# Side-chain requirements for a nanobody against LexA

The site considered here on LexA, the bacterial repressor of the DNA damage response, sets leucines, isoleucine and prolines beside acidic, basic and amide groups. A binder must cover the nonpolar surface without stranding the polar groups that lose water in the process. All complexes are computer models, and the binding outcomes are predicted from them rather than measured.

Target sequence: MRITDSVDLPLLGFIAAGSPIEPHTDSEASFKVSPEMISGKKRSYVLQVKGKSMIEDHIDDGDYVVIEETQNVTDGDIVVALLDNGLATLKRFYKELTRVRLEPANSSMSPIYATNVQIQGRVVGLIRKFQY

Starting nanobody: QVQLQESGGGLVQAGGSLRLSCAASGRTLSDYAMGWFRQAPGKEREFVAAINRDGGFTYDADSVKGRFAISRDNAKNTVYLQMNSLKPEDTAVYYCAADEFNLLLQSASFYAYWGQGTQVTVSS

In silico complex, binder last:
Amino acid sequence: MRITDSVDLPLLGFIAAGSPIEPHTDSEASFKVSPEMISGKKRSYVLQVKGKSMIEDHIDDGDYVVIEETQNVTDGDIVVALLDNGLATLKRFYKELTRVRLEPANSSMSPIYATNVQIQGRVVGLIRKFQY
Amino acid sequence: QVQLQESGGGLVQAGGSLRLSCAASGRTLSDYAMGWFRQAPGKEREFVAAINRDGGFTYDADSVKGRFAISRDNAKNTVYLQMNSLKPEDTAVYYCAADEFNLLLQSASFYAYWGQGTQVTVSS
């Protein structure tokens, strides 16, 4: 009989629009999650959100996003994307004929259009801690 | 554990070219994103360029854009840095580094595996 069943995911850093991913100050930080939250076949990790670019999709500043490592994403997925200037962003992904459109979930912000982008993974989970 | 060894450094006049190599052993490089960093005396280790696992995506620091090119040959288990139009401010020890998360990050603290470095000196 198994008493516990969880997977440790590393907290790698912070993601903020228009910045490189910055390392987390506690390099040993991790989250225990249910195996059902993730694919057992792909690596996963956690980033902490800085800023409001996805607030209209209910991802707020300070939230933790669980990222599945994959380059194979579909339209509407929320992705971590690396631009060819080294900056990372959290946006909805849409493939267009000759380019990728990275759409914020914030009506005060504009899309990013790119022809050279690496999709580093997609959001598969959200963790929000409430402080009382 | 992957072990990394840089080579190809040396003394070169401004305007010249060098090609650095980073040979890997112990593990295949195809499992890693790779980066080049450099450190001049008295300065912090500085990001130079990164390449993803299959070589399909690269990017360079602004200070070297248009002059340096990172590439990889996974069959030879080697990463390269082609350095053209060298300037005295490019003088540094150059390090290759490997990261298992394919994230191509700019901060040295994200990279788990490092070579010992190769000196590049650019004279005026």

Numbering runs sequentially along each chain and follows no antibody scheme. The nanobody meets the target through CDR2 (mutated here at positions 53 to 59) and CDR3 (99 to 110). Mutations always refer to the binder. Each design is compared with the baseline, the best design up to that point.

## R53->K/Y59->D

In CDR2, R53 forms a salt bridge with target E69 while lying near the like-charged target R43. Y59 rests on target L82, D84 and G86.

Relative to the baseline, R53->K/Y59->D makes the nanobody a far poorer predicted binder, and it is discarded. No reliable complex emerges. Lysine keeps the positive charge, but aspartate would put a carboxylate near target D84, a plausible source of repulsion.

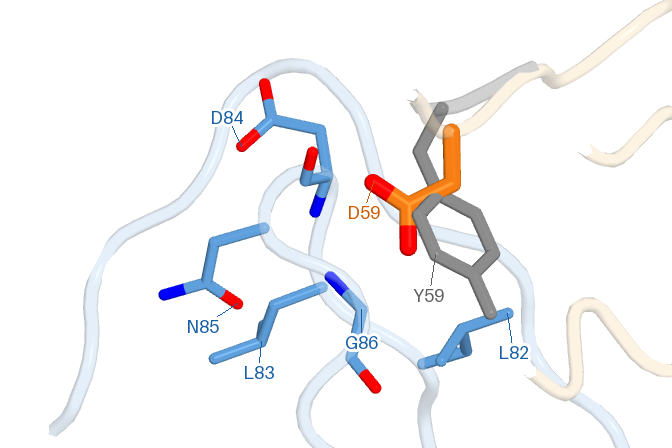
Y59->D on the earlier pose near target L82, D84 and G86, with the old side chain gray, the new one orange and target residues blue. Throughout, dashed lines are the polar contacts of just the one model drawn; the text counts only contacts that most of the models share.

## F57->L/S107->G

F57 in CDR2 covers target L82, D84, N116, V117 and Q118, whereas S107 in CDR3 only grazes target P23.

With F57->L/S107->G, predicted affinity falls sharply, and the baseline stands. The model cannot place the binder with confidence. Leucine may be a poor substitute for a flat ring on this broad patch, and glycine may also loosen CDR3.

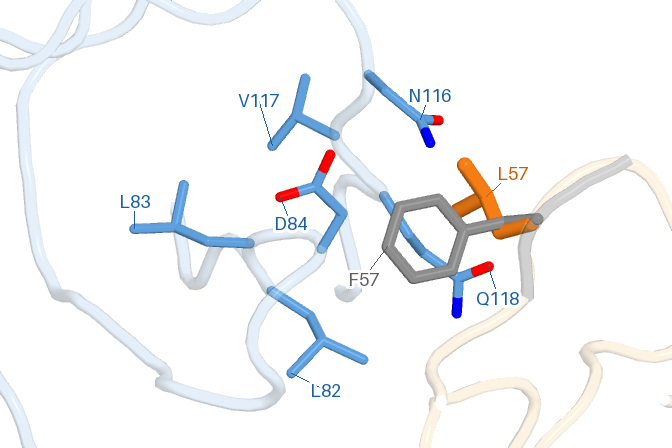
F57->L on the earlier pose near target L82, D84, N116, V117 and Q118.

## F101->V/L103->Y

In CDR3, F101 sits against target P10, L12, R43 and Y45. L103 contacts target Y45 and Q120, with a backbone hydrogen bond to the latter.

Once F101->V/L103->Y is made, the modelled interaction is severely undermined, and the pair is dropped. The binding geometry is unresolved. Valine probably underfills the space around 101, while tyrosine may crowd 103.

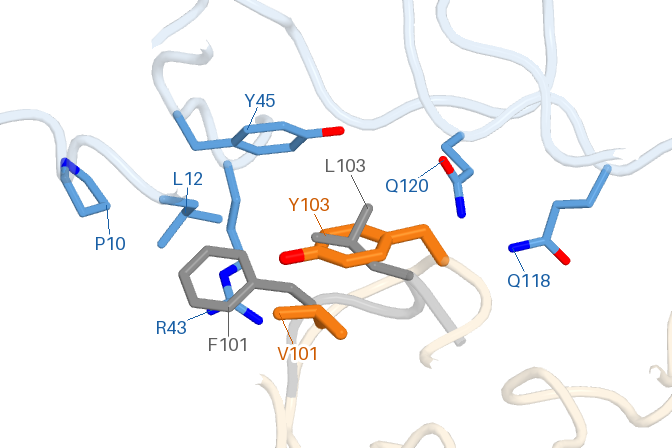
F101->V/L103->Y on the earlier pose near target P10, L12, R43, Y45 and Q120.

## R53->M/L103->I

These mutations replace R53, the partner of target E69, and L103, which lies on target Y45 and Q120.

The net prediction for R53->M/L103->I is poorer binding, so neither is kept. M53 only brushes E69. I103 retains the packing but not the hydrogen bond to Q120, and binder N102 gains a backbone hydrogen bond to E69. That gain apparently does not offset the lost salt bridge and hydrogen bond.

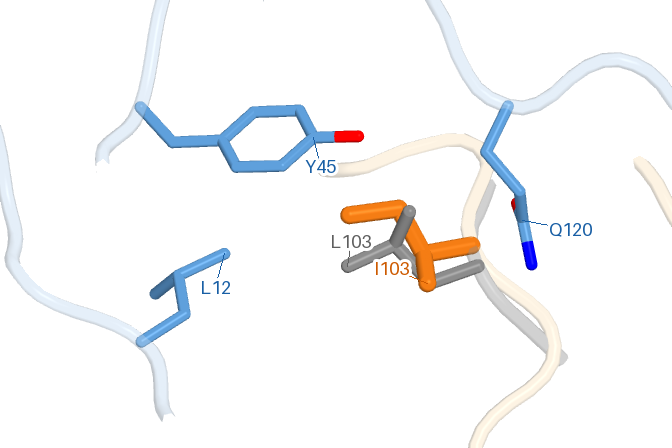
L103->I beside target L12, Y45 and Q120.

## Y59->F/F101->Q

Y59 touches target L82, D84 and G86, and F101 lies among target P10, L12, R43 and Y45.

The predicted verdict on Y59->F/F101->Q is a greatly impaired binder, which is set aside. No dependable binding mode is found. Position 59 loses only a hydroxyl, so exchanging the ring at 101 for a flexible polar amide is the likelier cause, although the two are not separated.

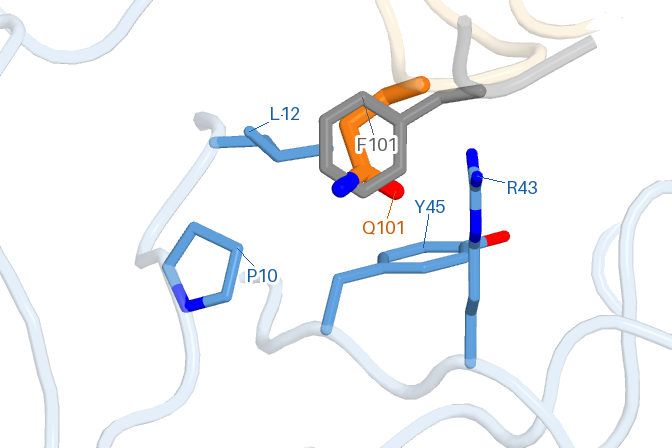
F101->Q near target P10, L12, R43 and Y45.

## G56->S/F101->Y

G56 in CDR2 has no persistent target contact, while F101 engages target P10, L12, R43 and Y45.

Under G56->S/F101->Y, the interaction is predicted to be favored, and this design becomes the baseline. S56 also stays clear of the target, and Y101 keeps the same neighbors as phenylalanine. The contacts do not explain the gain, though a hydroxyl-bearing ring may suit this partly polar patch.

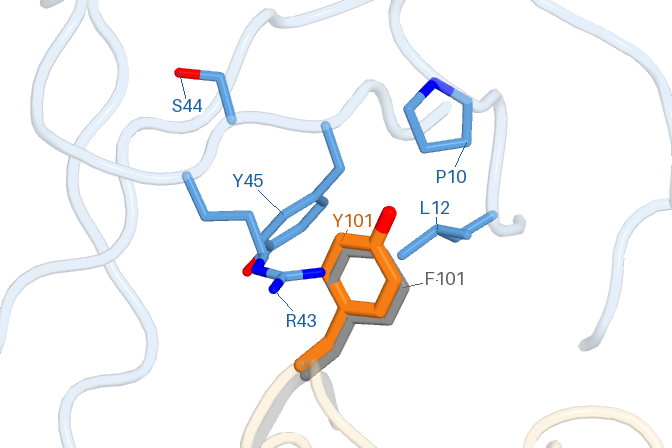
F101->Y beside target P10, L12, R43 and Y45.

## Y59->L/D99->S

Y59 lies over target L82, D84 and G86. D99 in CDR3 makes no lasting contact with the target.

Compared with the baseline, Y59->L/D99->S gives a better predicted binder, and both mutations are carried forward. L59 packs against target P20, and S99 remains out of contact. Binder T58 gains a main-chain hydrogen bond with target G86, while binder L104 trades target L82 for G86 and binder L105 reaches target L12. The hydrogen bond from binder L103 to target Q120 is lost, as is the contact of binder Q106 with P20.

A smaller nonpolar residue at 59 may let the two backbones meet, but an indirect effect of S99 on CDR3 is also possible.

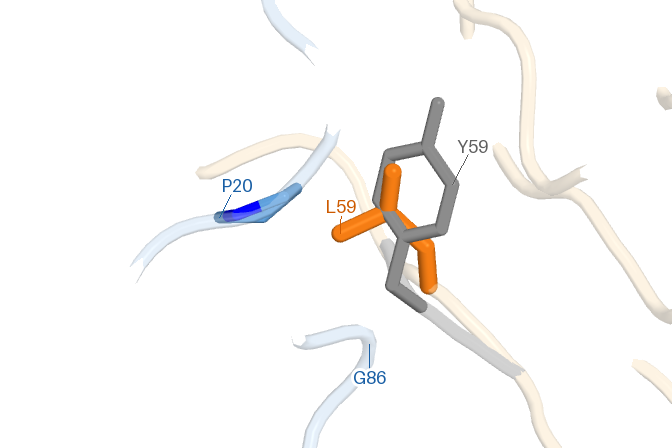
Y59->L near target P20 and G86, with the old binder overlaid on the new pose.

## F57->I/Y101->R

F57 now spans target L82, L83, D84, N116, V117 and Q118. Y101 contacts target P10, L12, R43 and Y45.

With F57->I/Y101->R, computed affinity drops steeply, and the baseline is retained. The binder shifts, leaving I57 only glancing contacts with target G86 and Q118. R101 keeps Y45 and forms a salt bridge with target E69, but sits near the positive R43. Binder R53 loses its own bridge to E69, and the T58 and L59 contacts with target G86 and P20 disappear. The new ion pair seems a poor exchange for the aromatic packing.

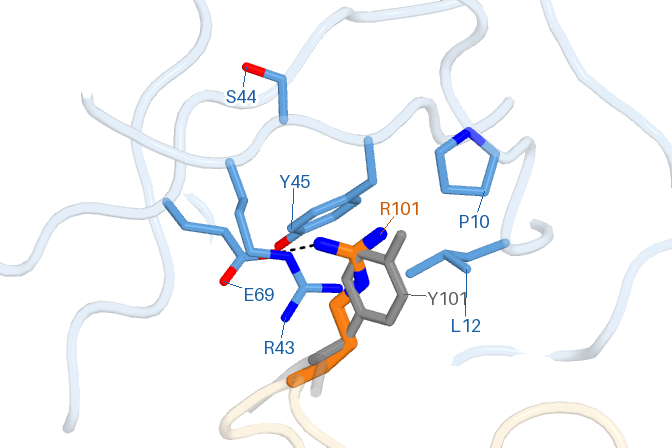
Y101->R near target P10, L12, R43, Y45 and E69.

## R53->S/E100->Y

R53 pairs with target E69. E100 in CDR3 holds target R43 through a salt bridge, packing and a backbone hydrogen bond.

After R53->S/E100->Y, the predicted interaction is greatly weakened, and the design is rejected. S53 makes no stable contact, while Y100 still packs against and hydrogen-bonds to R43. The binder moves, and its N102 gains a backbone hydrogen bond to E69. Binder T58, L59 and Y101 lose target G86, P20 and R43, respectively. Neutral contacts appear not to make up for the missing salt bridges.

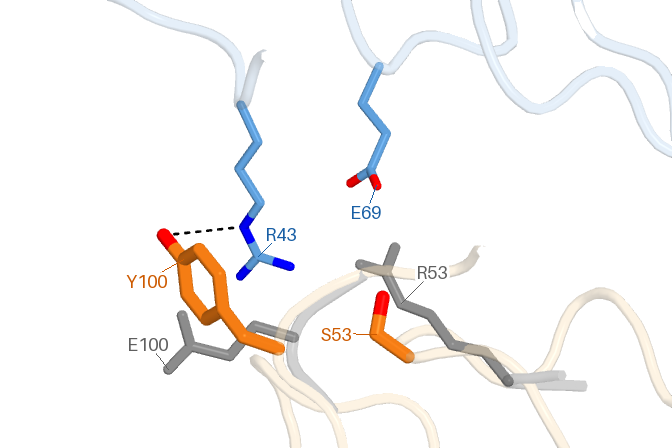
R53->S/E100->Y near target R43 and E69.

## R53->Y/F110->W

R53 supplies the countercharge to target E69, and F110 in CDR3 rests on target L12 in this baseline.

The bottom line on R53->Y/F110->W is much poorer predicted binding, and the baseline holds. Y53 has no sustained contact. W110 extends over target L12, G13 and P23, and binder S107 also meets P23. However, binder T58 and L59 lose target G86 and P20, and binder E100 loses its salt bridge with target R43. The missing charge at 53, the added bulk at 110, or both may unseat the loops.

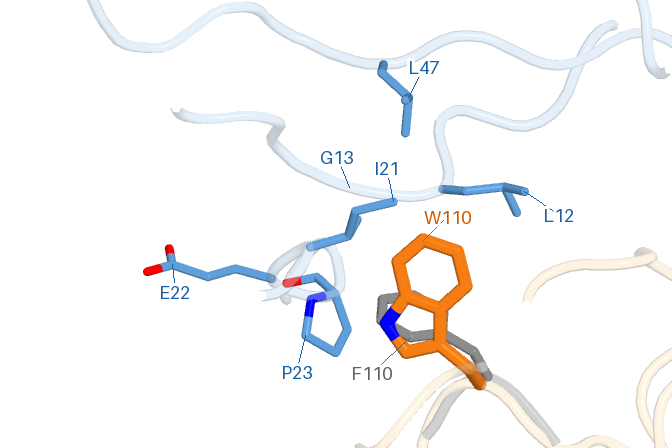
F110->W near target L12, G13 and P23, with the old binder overlaid on the new pose.

## F57->W/Q106->R

F57 covers target L82 to D84 and N116 to Q118. Q106 in CDR3 hydrogen-bonds to the backbone of target I21 and lies against target P23.

F57->W/Q106->R is predicted to be a severely impaired binder and is not adopted. In a displaced pose, W57 retains only Q118 and R106 finds no steady partner. Binder D31 and R53 gain contacts with target R43, and binder N102 with target E69, but binder N52, T58 and L59 lose target Q118, G86 and P20, respectively. Tryptophan may be too large for this patch, and arginine does not reproduce the glutamine's hydrogen bond.

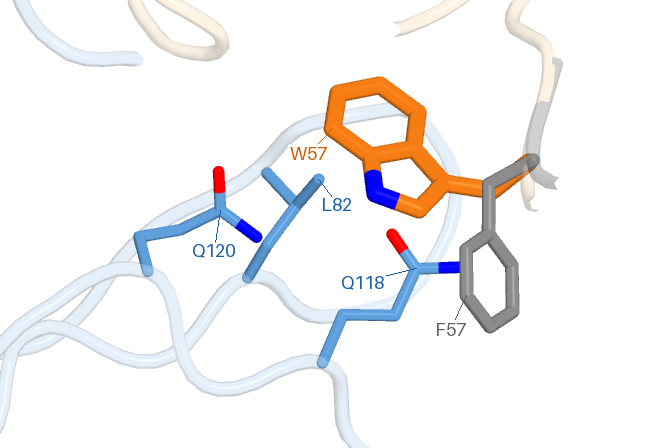
F57->W near target L82, Q118 and Q120, with the old binder overlaid on the new pose.

## S56->G/F110->V

S56 has no consistent target contact, and F110 leans on target L12.

Under S56->G/F110->V, modelled binding is favored, making this the new baseline. The restored G56 remains out of contact, and V110 keeps L12. The contacts leave the improvement unexplained, but they suggest that a small nonpolar residue suffices at 110. Because position 56 changes in opposite directions in two improved designs, it probably matters little.

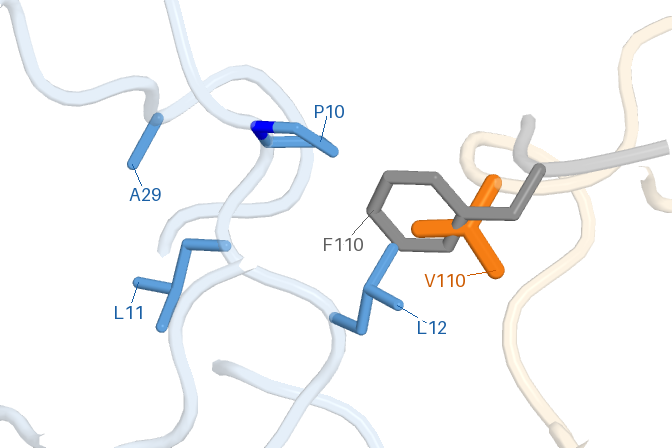
F110->V beside target P10, L11, L12 and A29.

## Y101->I/L105->K

Y101 nestles among target P10, L12, R43 and Y45. L105, also in CDR3, contacts target L12 and I21.

Relative to the baseline, Y101->I/L105->K is expected to bind far more poorly and is discarded. No credible complex is obtained. Isoleucine removes the ring at 101 and lysine would bring a charge against two aliphatic side chains, so either could be responsible.

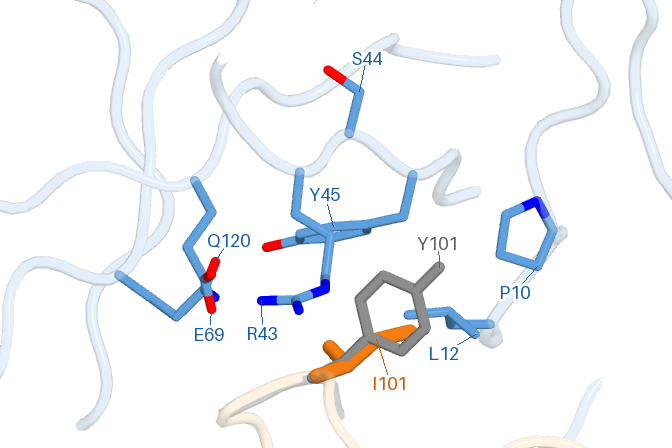
Y101->I on the earlier pose near target P10, L12, R43 and Y45.

## Q106->F/V110->N

Q106 hydrogen-bonds to the main chain of target I21 and touches target P23. V110 sits on target L12.

With Q106->F/V110->N, predicted affinity falls, and the baseline is unchanged. F106 packs against target P20 and P23 but cannot make the side-chain hydrogen bond. N110 keeps L12 and hydrogen-bonds to its backbone. Binder N102 gains a backbone hydrogen bond to target Q120, while binder L104 loses target G86. The new polar contacts may not repay the lost I21 bond and the cost of desolvating asparagine.

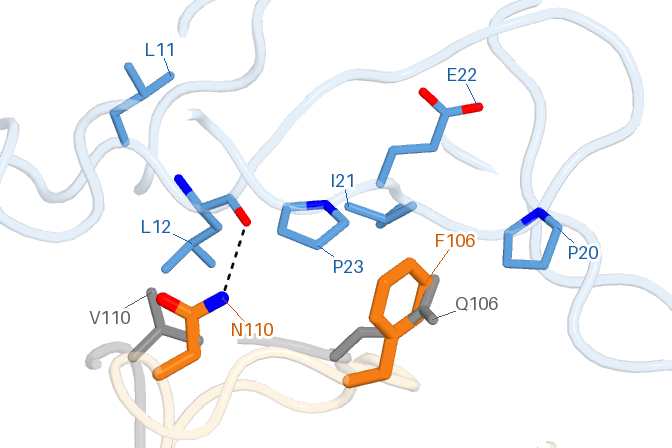
Q106->F/V110->N near target L12, P20, I21 and P23.

## F57->L/L103->R

F57 lies across target L82 to D84 and N116 to Q118, and L103 now contacts target I21, Y45 and Q120.

Once F57->L/L103->R is made, the computed interaction is badly undermined, and the pair is dropped. The binder's position is too uncertain to assign contacts. Losing the ring at 57 and placing a charge in the largely nonpolar surroundings of 103 are both plausible causes.

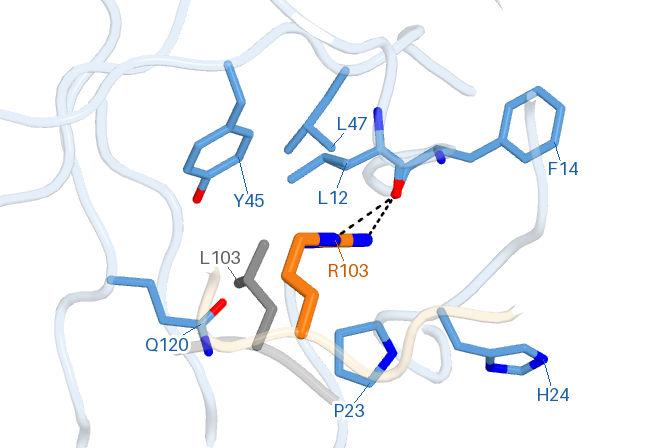
L103->R on the earlier pose near target L12, P23, Y45 and Q120.

## What the predictions favor at this site

The best design carries Y59->L/D99->S/F101->Y/F110->V. It is predicted to bind far better than the starting nanobody, with a confidently modelled interface.

Final nanobody: QVQLQESGGGLVQAGGSLRLSCAASGRTLSDYAMGWFRQAPGKEREFVAAINRDGGFTLDADSVKGRFAISRDNAKNTVYLQMNSLKPEDTAVYYCAASEYNLLLQSASVYAYWGQGTQVTVSS

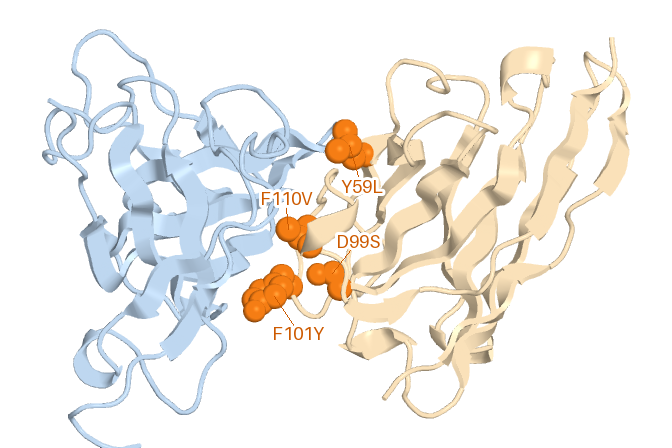
The final complex, with the target pale blue, the binder pale orange and side chains that differ from the start as orange spheres.

Since mutations come in pairs, the preferences at single positions are inferences. The predictions favor two aromatic anchors on the binder: phenylalanine at 57, over target L82 to D84 and N116 to Q118, and tyrosine or phenylalanine at 101, against target P10, L12, R43 and Y45. Aliphatic residues suit the remaining nonpolar surface, with L59 on target P20, L103 on target I21 and Y45, L105 on target L12 and I21, and V110 on target L12.

The favored polar contacts pair binder R53 with target E69, binder E100 with target R43, binder N52 with target Q118, and binder Q106 with the backbone of target I21. The main-chain hydrogen bond from binder T58 to target G86 also appears worth preserving, since several much weaker predicted binders lose it.

The predictions argue against nonaromatic residues at 57 or 101, tryptophan at 57 or 110, and charges at 59, 103 or 105. Every design that replaces R53, L103 or Q106 also fares worse in the models, even where new contacts form elsewhere.